The target is a family 3 solute-binding protein from Stappiaceae. Its binding site combines a strand edge, a helix bearing both basic and nonpolar side chains, and a neighboring patch rich in aromatic residues.

Target sequence: MRAGFWNVVSTAFIVLCLLNPSANAEPEEITLVTQSFAPLQWDNEGAPDGYVTAFLLAAAERVNQTVPVTISGYEFLPWKRAMLTAETVPNVMFFSLSRTPEREDKFYWLGEVSPYGQYFYQLSSEPEIAVDSIEELRDLDIKIGVQDGSNLHAYLNKIGFEGSSNVVPITDYHQGIEMLFLGRIDLLPLTGFLAEASACKQGYDGRQLKQVVFVEALAKPLWAVFSKGTDQELVAAFQGAMEDLRAEGFLDAQIQEHQANWQTLACGALTAGK

Starting minibinder, 72 residues: SKKKIVRVYAAKNEKGKYDIRITVVDADHPDPDNPANAKTILRAKNLTLDEVEKLAKAYAEADDDDDDKIEF

Backbone model:
Amino acid sequence: MRAGFWNVVSTAFIVLCLLNPSANAEPEEITLVTQSFAPLQWDNEGAPDGYVTAFLLAAAERVNQTVPVTISGYEFLPWKRAMLTAETVPNVMFFSLSRTPEREDKFYWLGEVSPYGQYFYQLSSEPEIAVDSIEELRDLDIKIGVQDGSNLHAYLNKIGFEGSSNVVPITDYHQGIEMLFLGRIDLLPLTGFLAEASACKQGYDGRQLKQVVFVEALAKPLWAVFSKGTDQELVAAFQGAMEDLRAEGFLDAQIQEHQANWQTLACGALTAGK
Amino acid sequence: SKKKIVRVYAAKNEKGKYDIRITVVDADHPDPDNPANAKTILRAKNLTLDEVEKLAKAYAEADDDDDDKIEF
Repeated sequence: MRAGFWNVVSTAFIVLCLLNPSANAEPEEITLVTQSFAPLQWDNEGAPDGYVTAFLLAAAERVNQTVPVTISGYEFLPWKRAMLTAETVPNVMFFSLSRTPEREDKFYWLGEVSPYGQYFYQLSSEPEIAVDSIEELRDLDIKIGVQDGSNLHAYLNKIGFEGSSNVVPITDYHQGIEMLFLGRIDLLPLTGFLAEASACKQGYDGRQLKQVVFVEALAKPLWAVFSKGTDQELVAAFQGAMEDLRAEGFLDAQIQEHQANWQTLACGALTAGK
Repeated sequence: SKKKIVRVYAAKNEKGKYDIRITVVDADHPDPDNPANAKTILRAKNLTLDEVEKLAKAYAEADDDDDDKIEF
């Protein structure tokens, strides 16, 4: 009766019913919903993929050892539809969202699933710049493109770059990407999972972008949540499993692996030399 | 673009609330009206009518897949 516009949805998920759930208890069924955004979570030709996907599936497997749970669905939806589903339907896990005052009371917050912020990028064809902190960049003979008047510009001034010849003002990231590939700057701050695709869309080989250092001070981590109708025992079990997996380094390892793979895939058959 | 047919099935339960199921099928499927060809993408129980209407509207709307804006 009600006609709608379409997403192509392919549901290829692995049933997570393992040998150790309580044989006497029916598992809680949960549905995962999110927007598609590689390399965090994305539909890889019918298979859910990404490092947030891997992390949450690992958390569900660990939870299932003590609180029976199964993932009965995983849907990639437009943002507003995913958000409304999680606001309305119990046993929905929604993920890769900012935690804000306006959202605080809408969900049960499970834990952080991704950094979200900028890295300083270099071209991989240039001599490697290896630093443990942004402050160390001041001691190098390099040029950093920074959007004039940005929060990053103000932060760099605060930590000792005021008046530095290292800082080259740019108008926006489009100009900055061109300057980086032309060799007019050595480093450019770009949003981590947007950088390669942005360069490719401008006709540059985004696979040449290499992360040098993260701007942690300006980062806003992304979270996973449960809808308010979800059982509190299940909520607590996921909070614990996610905290444990993060402490074990599982999430960091998944981030590194999936970002490397995504860098290879994001530009398809594009060639360098723009 | 691939168009899909979205169907919302709703039934009033014993509590006076609504249980729903939302399905999708490719509009160009050879037999799109056969329930065996539809994929269930959401099940929900004990919804108010207002909640059902909001969900049905949201799931019927076109995706805006050419917008470079990303929400978080």

All structures and changes in binding below come from computation, not experiment. Each mutant is built on and compared with the template, the best design so far. Mutations are always in the binder, and target residues are labelled as such.

Problem: Does the Lys4Leu/Ala60Tyr mutant still hold onto the target as well as the template?

Solution: No, it is predicted to hold on less well. Neither position, in the first strand and helix respectively, steadily touches the target before or after. The effect seems indirect: the binder shifts, and its Glu61 and Asp63 lose their bonds to target Arg81.

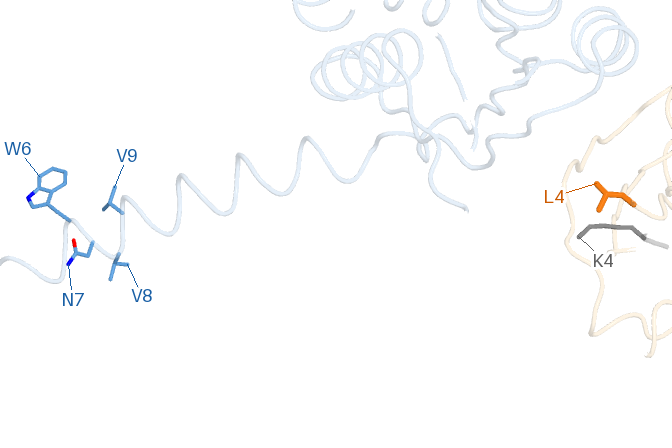
Lys4Leu, with the old side chain gray, the new one orange, and target Trp6, Asn7, Val8 and Val9 blue. Here and below, any dashes link polar atoms that lie close in one sampled model; the text counts only contacts that most of the models share.

Problem: Does Val24Leu/Phe72Gln weaken or strengthen the association?

Solution: It is predicted to weaken it. The terminal Phe72 nestles against target Phe37, Tyr116, Phe193 and Leu222, whereas glutamine keeps only target Tyr116 and a backbone hydrogen bond to target Arg103. Uncompensated loss of nonpolar contact is a plausible cause, though Val24Leu, off the interface in the second strand, may contribute.

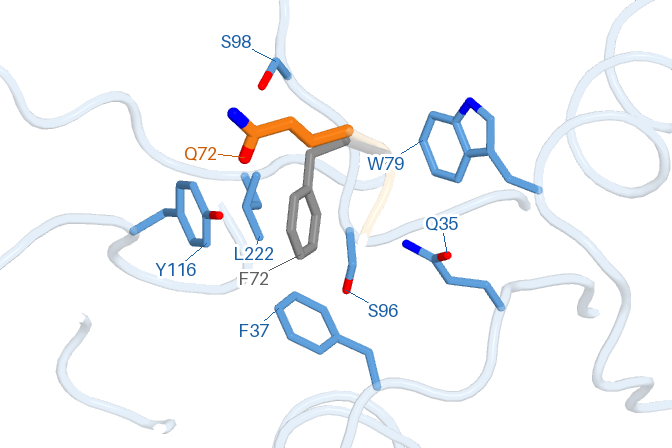
Phe72Gln with target Phe37, Tyr116 and Leu222.

Problem: Does Ile41Val/Ala56Tyr damage the interface?

Solution: Yes, predicted binding suffers greatly. Third-strand residue 41 still meets target Glu75, and helix residue 56 has no steady contact in either form. The bulky tyrosine may disturb the helix, since Glu61 and Asp63 again release target Arg81.

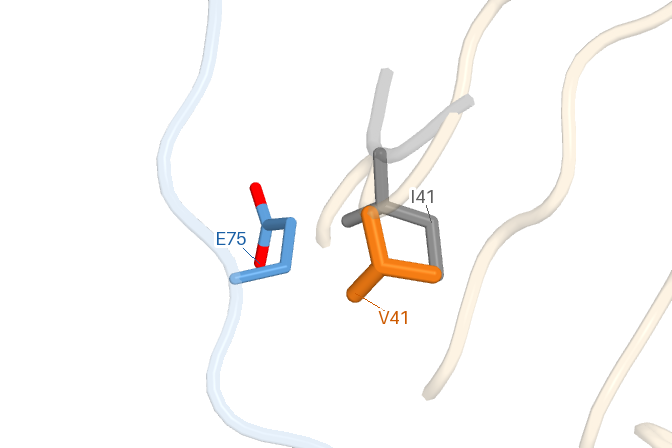
Ile41Val with target Glu75.

Problem: Does Ile5Phe/Ala58Leu hold on as well as the template?

Solution: No, its computed hold is far weaker, and no reliable bound arrangement emerges. First-strand Ile5 lies off the interface, but the helix backbone at Ala58 hydrogen-bonds to target Arg81. Leucine may crowd that close approach, or phenylalanine may upset the fold.

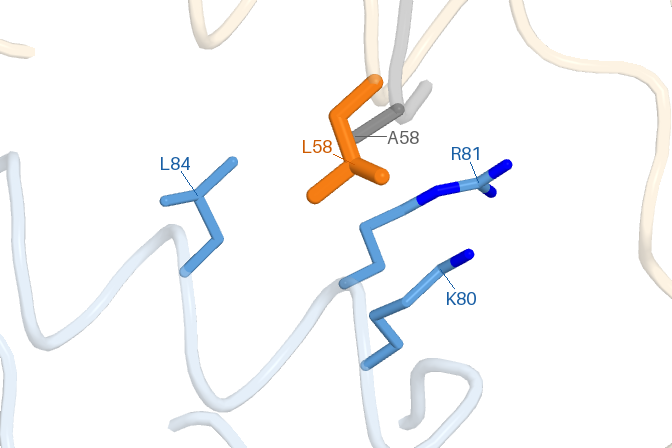
Ala58Leu with target Lys80, Arg81 and Leu84.

Problem: Does Ile5Val/Val6Met/Arg43Ala/Leu47Asn weaken or strengthen the association?

Solution: Neither, by prediction. Among these strand positions, only Met6 gains a firm contact, with target Leu77. As the binder shifts, Lys4 replaces Lys39 in a salt bridge to target Glu75. Gains and losses appear to cancel, and the template stays.

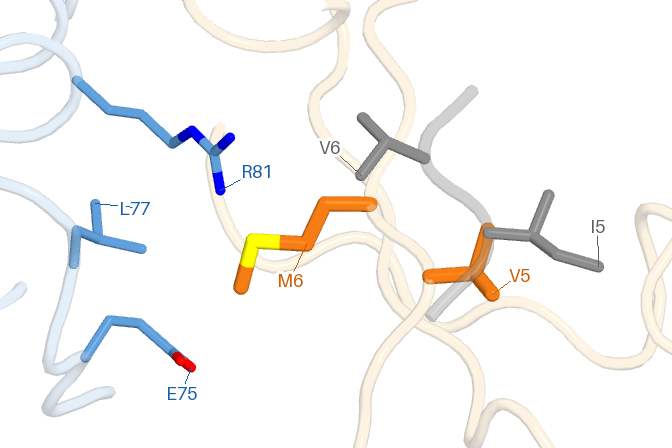
Val6Met and Ile5Val with target Glu75, Leu77 and Arg81, the old binder overlaid on the new pose.

Problem: Is Ile41Arg/Glu71Lys harmful to the interface?

Solution: Yes, binding is expected to suffer badly, and the binder cannot be placed with confidence. In the template, Ile41 rests on target Glu75, while Glu71 in the tail lies against target Trp79. The added positive charge may suit a site containing target Lys80 and Arg81 poorly.

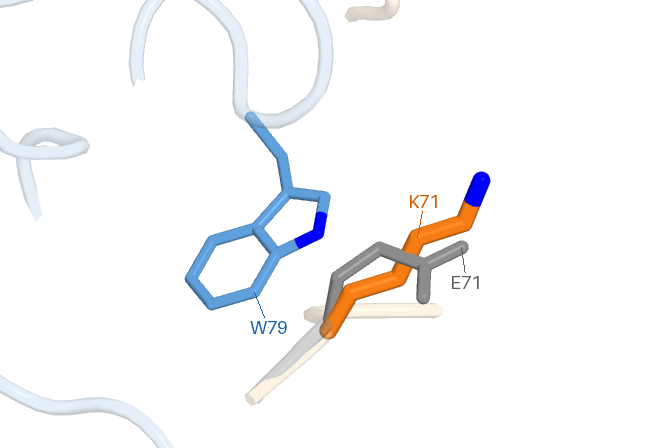
Glu71Lys with target Trp79.

Problem: Does Val6Met/Lys39Ile keep the template's grip?

Solution: No, the modelled grip is weaker. Met6 only grazes target Arg81, and isoleucine cannot form the third-strand salt bridge from Lys39 to target Glu75. Losing that bridge was tolerated earlier when Lys4 took over, so the lack of a substitute may matter. Ile41 and Leu55 also lose contacts.

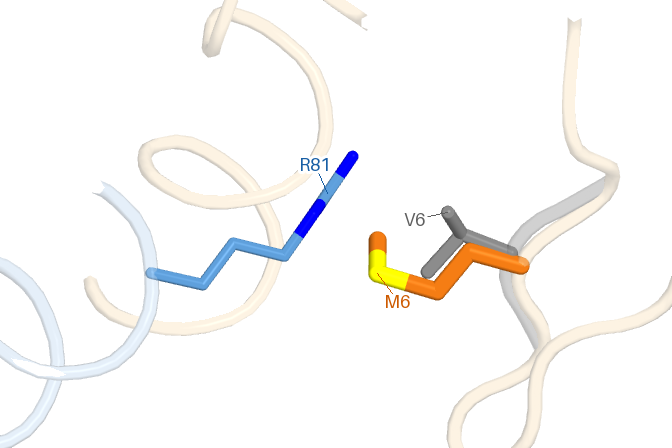
Val6Met with target Arg81, the old binder overlaid on the new pose.

Problem: Does Leu55Val/Phe72Tyr weaken or strengthen the association?

Solution: It weakens the predicted association sharply, and the binder sits differently. Helix residue Leu55 covers target Leu84 and Thr88, while the shorter valine reaches only target Val89. Tyr72 gives up target Phe37 and Phe193. Either loss of packing could be responsible.

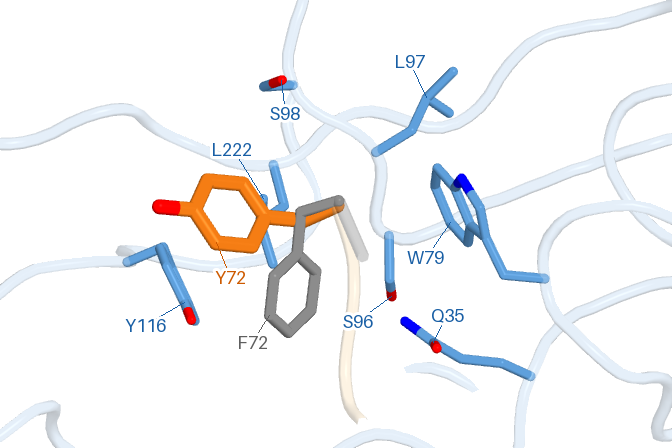
Phe72Tyr with target Ser98, Tyr116 and Leu222.

Problem: Does Lys4Asn/Val6Tyr/Val24Ser/Phe72Ser damage the interface?

Solution: No, it is predicted to benefit binding, and this mutant becomes the template. Ser72 sheds much of the ring's packing but keeps target Arg103 and Tyr116, and adds backbone and side-chain hydrogen bonds to target Ser98. Its small size may let the tail settle closer. Tyr6 also reaches target Leu77, while residues 4 and 24 stay off the interface. No single mutation can take the credit.

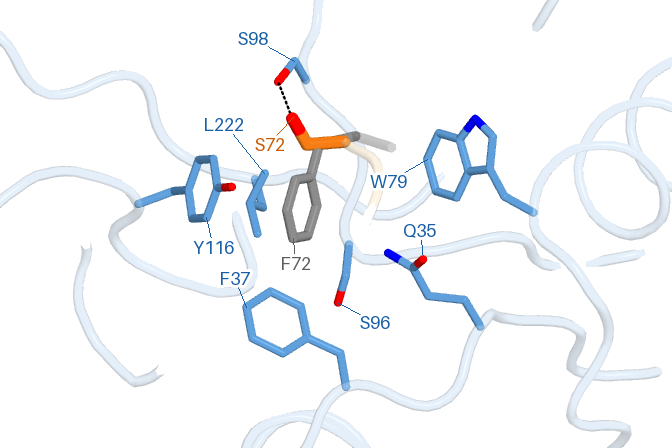
Phe72Ser with target Phe37, Ser98 and Tyr116.

Problem: Does Ile41Val/Asp63Ser/Ile70Lys/Glu71Asp hold on as well as the new template?

Solution: No, it is predicted to hold on less well. Residues 41 and 71 keep their contacts, so the other two mutations, both in the tail, are likelier causes. Ser63 loses the salt bridge to target Arg81. Lys70 gains a hydrogen bond to target Ser36 but abandons nonpolar target Leu194.

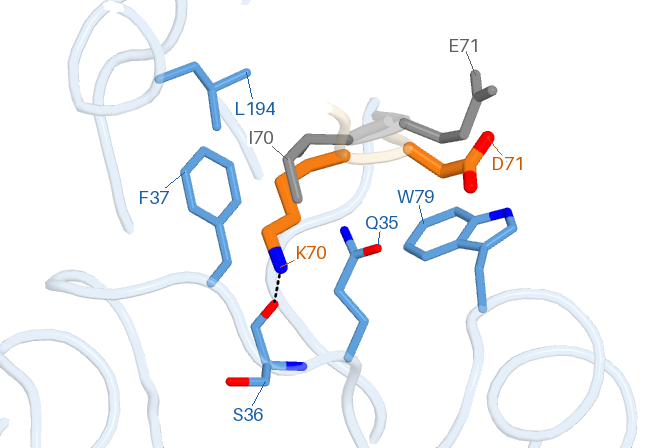
Glu71Asp and Ile70Lys with target Ser36, Phe37, Trp79 and Leu194.

Problem: Does Ala44Phe/Ser72Asp weaken or strengthen the association?

Solution: The computed association is about the same, so the template stays. In the third strand, Phe44 spreads over target Thr31, Thr85, Val89 and Val92, where alanine hardly reached the surface. Asp72 loses the hydrogen bonds to target Ser98 and Arg103. One change may offset the other.

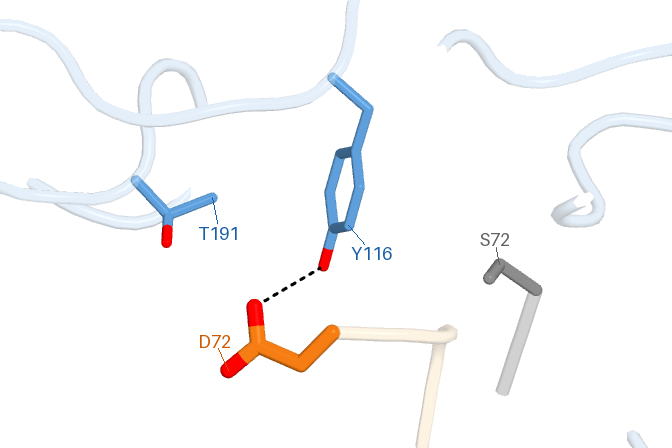
Ser72Asp with target Tyr116 and Thr191, the old binder overlaid on the new pose.

Problem: Would Ala44Gln/Glu61Phe/Asp64His/Lys69Ile damage the interface?

Solution: Yes, predicted binding falls steeply. Gln44 settles against target Val89 and Pro90, the other three positions show no change in contacts, and Leu42 loses target Thr85. These small differences do not explain so large a drop.

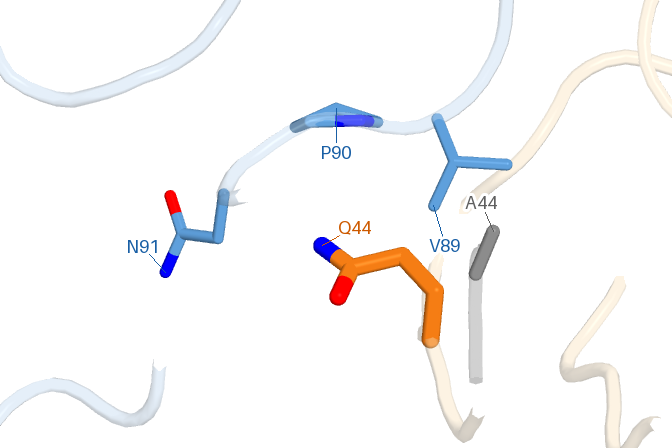
Ala44Gln with target Val89, Pro90 and Asn91.

Problem: Does Leu55His/Ile70Tyr still hold on as well?

Solution: No, it is expected to hold on far less well, with no dependable model of the complex. Leu55 had covered target Leu84, Thr88 and Val89, and Ile70 target Phe37 and Leu194. Rigid, more polar rings may fit one or both of these largely nonpolar patches poorly.

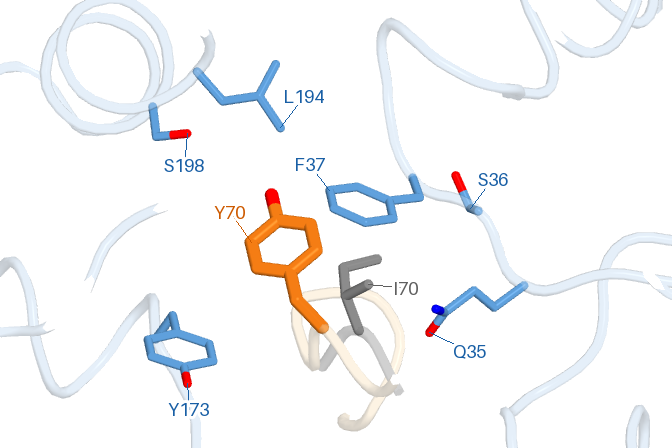
Ile70Tyr with target Phe37, Tyr173 and Leu194.

Problem: Does Asn4Lys/Glu51Gln/Tyr59Phe/Ser72Phe weaken or strengthen the association?

Solution: It weakens the modelled association. Phe72 regains its aromatic neighbors at the cost of the bonds to target Ser98. In the helix, Phe59 lacks the hydroxyl that bonded to target Thr85. Gln51 keeps target Thr88 and Lys4 has no steady partner, so the lost hydrogen bonds are plausible causes.

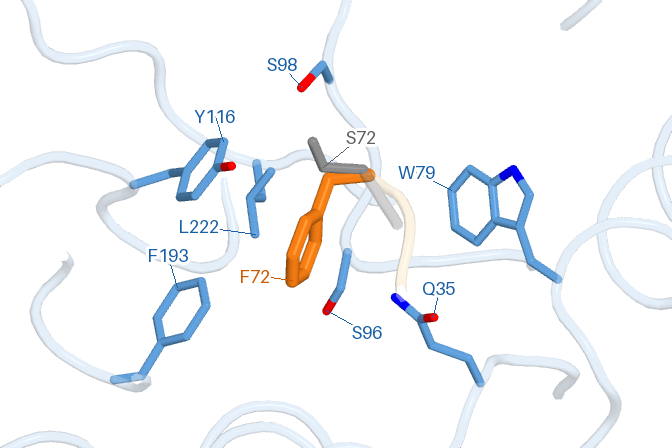
Ser72Phe with target Ser98, Tyr116, Phe193 and Leu222.

Problem: Does Ile41Glu/Leu42Val/Glu61Gly/Glu71Leu harm the interface?

Solution: Yes, computed binding suffers severely, leaving the binder's placement uncertain. Ile41 had lain against target Glu75, which would probably repel a glutamate. Valine may shorten the reach of residue 42 toward target Thr31 and Thr85, and Gly61 may loosen the helix beside target Arg81. Leu71 replaces a residue that touched target Gln35 and Trp79.

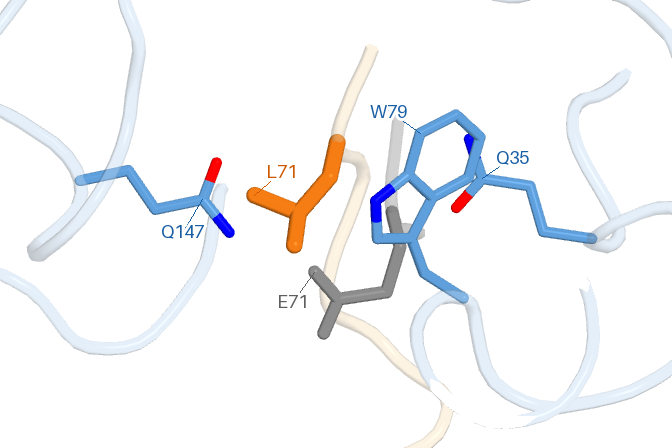
Glu71Leu with target Gln35, Trp79 and Gln147.

Problem: Does Tyr6Pro/Tyr59Lys/Glu71Met/Ser72Val keep the template's hold?

Solution: No, the predicted hold is much weaker, with no trustworthy bound structure. All four replaced residues touched the target. Proline may disrupt the first strand, Lys59 would bring positive charge beside target Arg81, and Val72 has no hydroxyl for target Ser98.

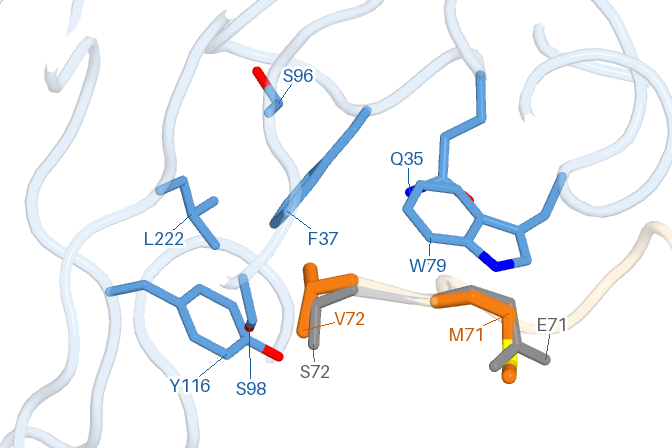
Ser72Val and Glu71Met with target Gln35, Trp79, Ser98 and Tyr116.

Problem: Does Ala44Leu/Ala62Ile weaken or strengthen the association?

Solution: It is predicted to strengthen it, and this mutant becomes the template. Both alanines had only brushed the target. Leu44 now meets target Thr31, while Ile62, just past the helix, lies against target Lys80, Arg81 and Leu84 and hydrogen-bonds through its backbone to that arginine. The larger side chains probably fill spare room, with isoleucine suiting the long carbon stems of the basic residues.

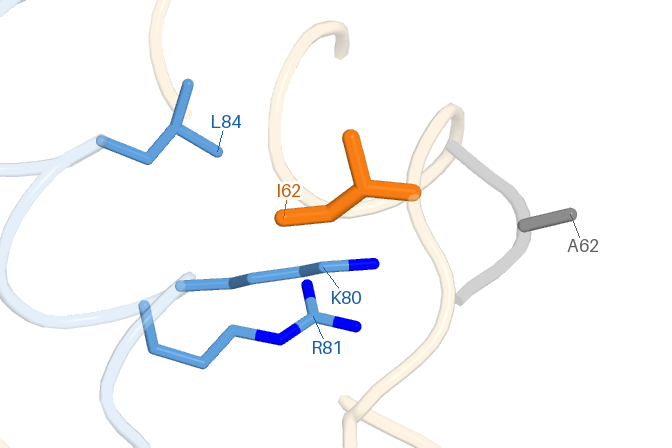
Ala62Ile with target Lys80, Arg81 and Leu84, the old binder overlaid on the new pose.

This last mutant is the best overall, carrying Lys4Asn, Val6Tyr, Val24Ser, Ala44Leu, Ala62Ile and Phe72Ser. It is predicted to bind far better than the start, through a confidently modelled interface.

Final sequence: SKKNIYRVYAAKNEKGKYDIRITSVDADHPDPDNPANAKTILRLKNLTLDEVEKLAKAYAEIDDDDDDKIES

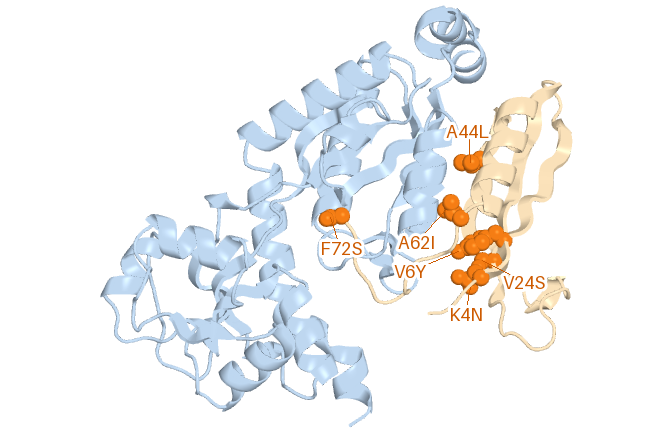
The final complex, with the target pale blue, the binder pale orange, and side chains that differ from the start as orange spheres.

Along the target's strand edge and helix, the predictions favor broad nonpolar coverage from binder Ile41, Leu42, Leu44, Leu55 and Ile62. They also favor Tyr6 beside target Arg81, a small residue at 58, Tyr59 with its hydroxyl toward target Thr85, and acidic loop residues facing target Lys80 and Arg81. In the binder's tail, they favor aliphatic Ile70 against target Phe37 and Leu194, Glu71 against target Trp79, and a small hydrogen-bonding Ser72 at target Ser98.

The predictions disfavor mutants with a charge at binder position 41, positive charge at 59, 70 or 71, bulk at 56, 58 or 60, a shorter or polar residue at 55, or proline in the first strand. Because every mutant combines several mutations, each of these single-position preferences remains an inference.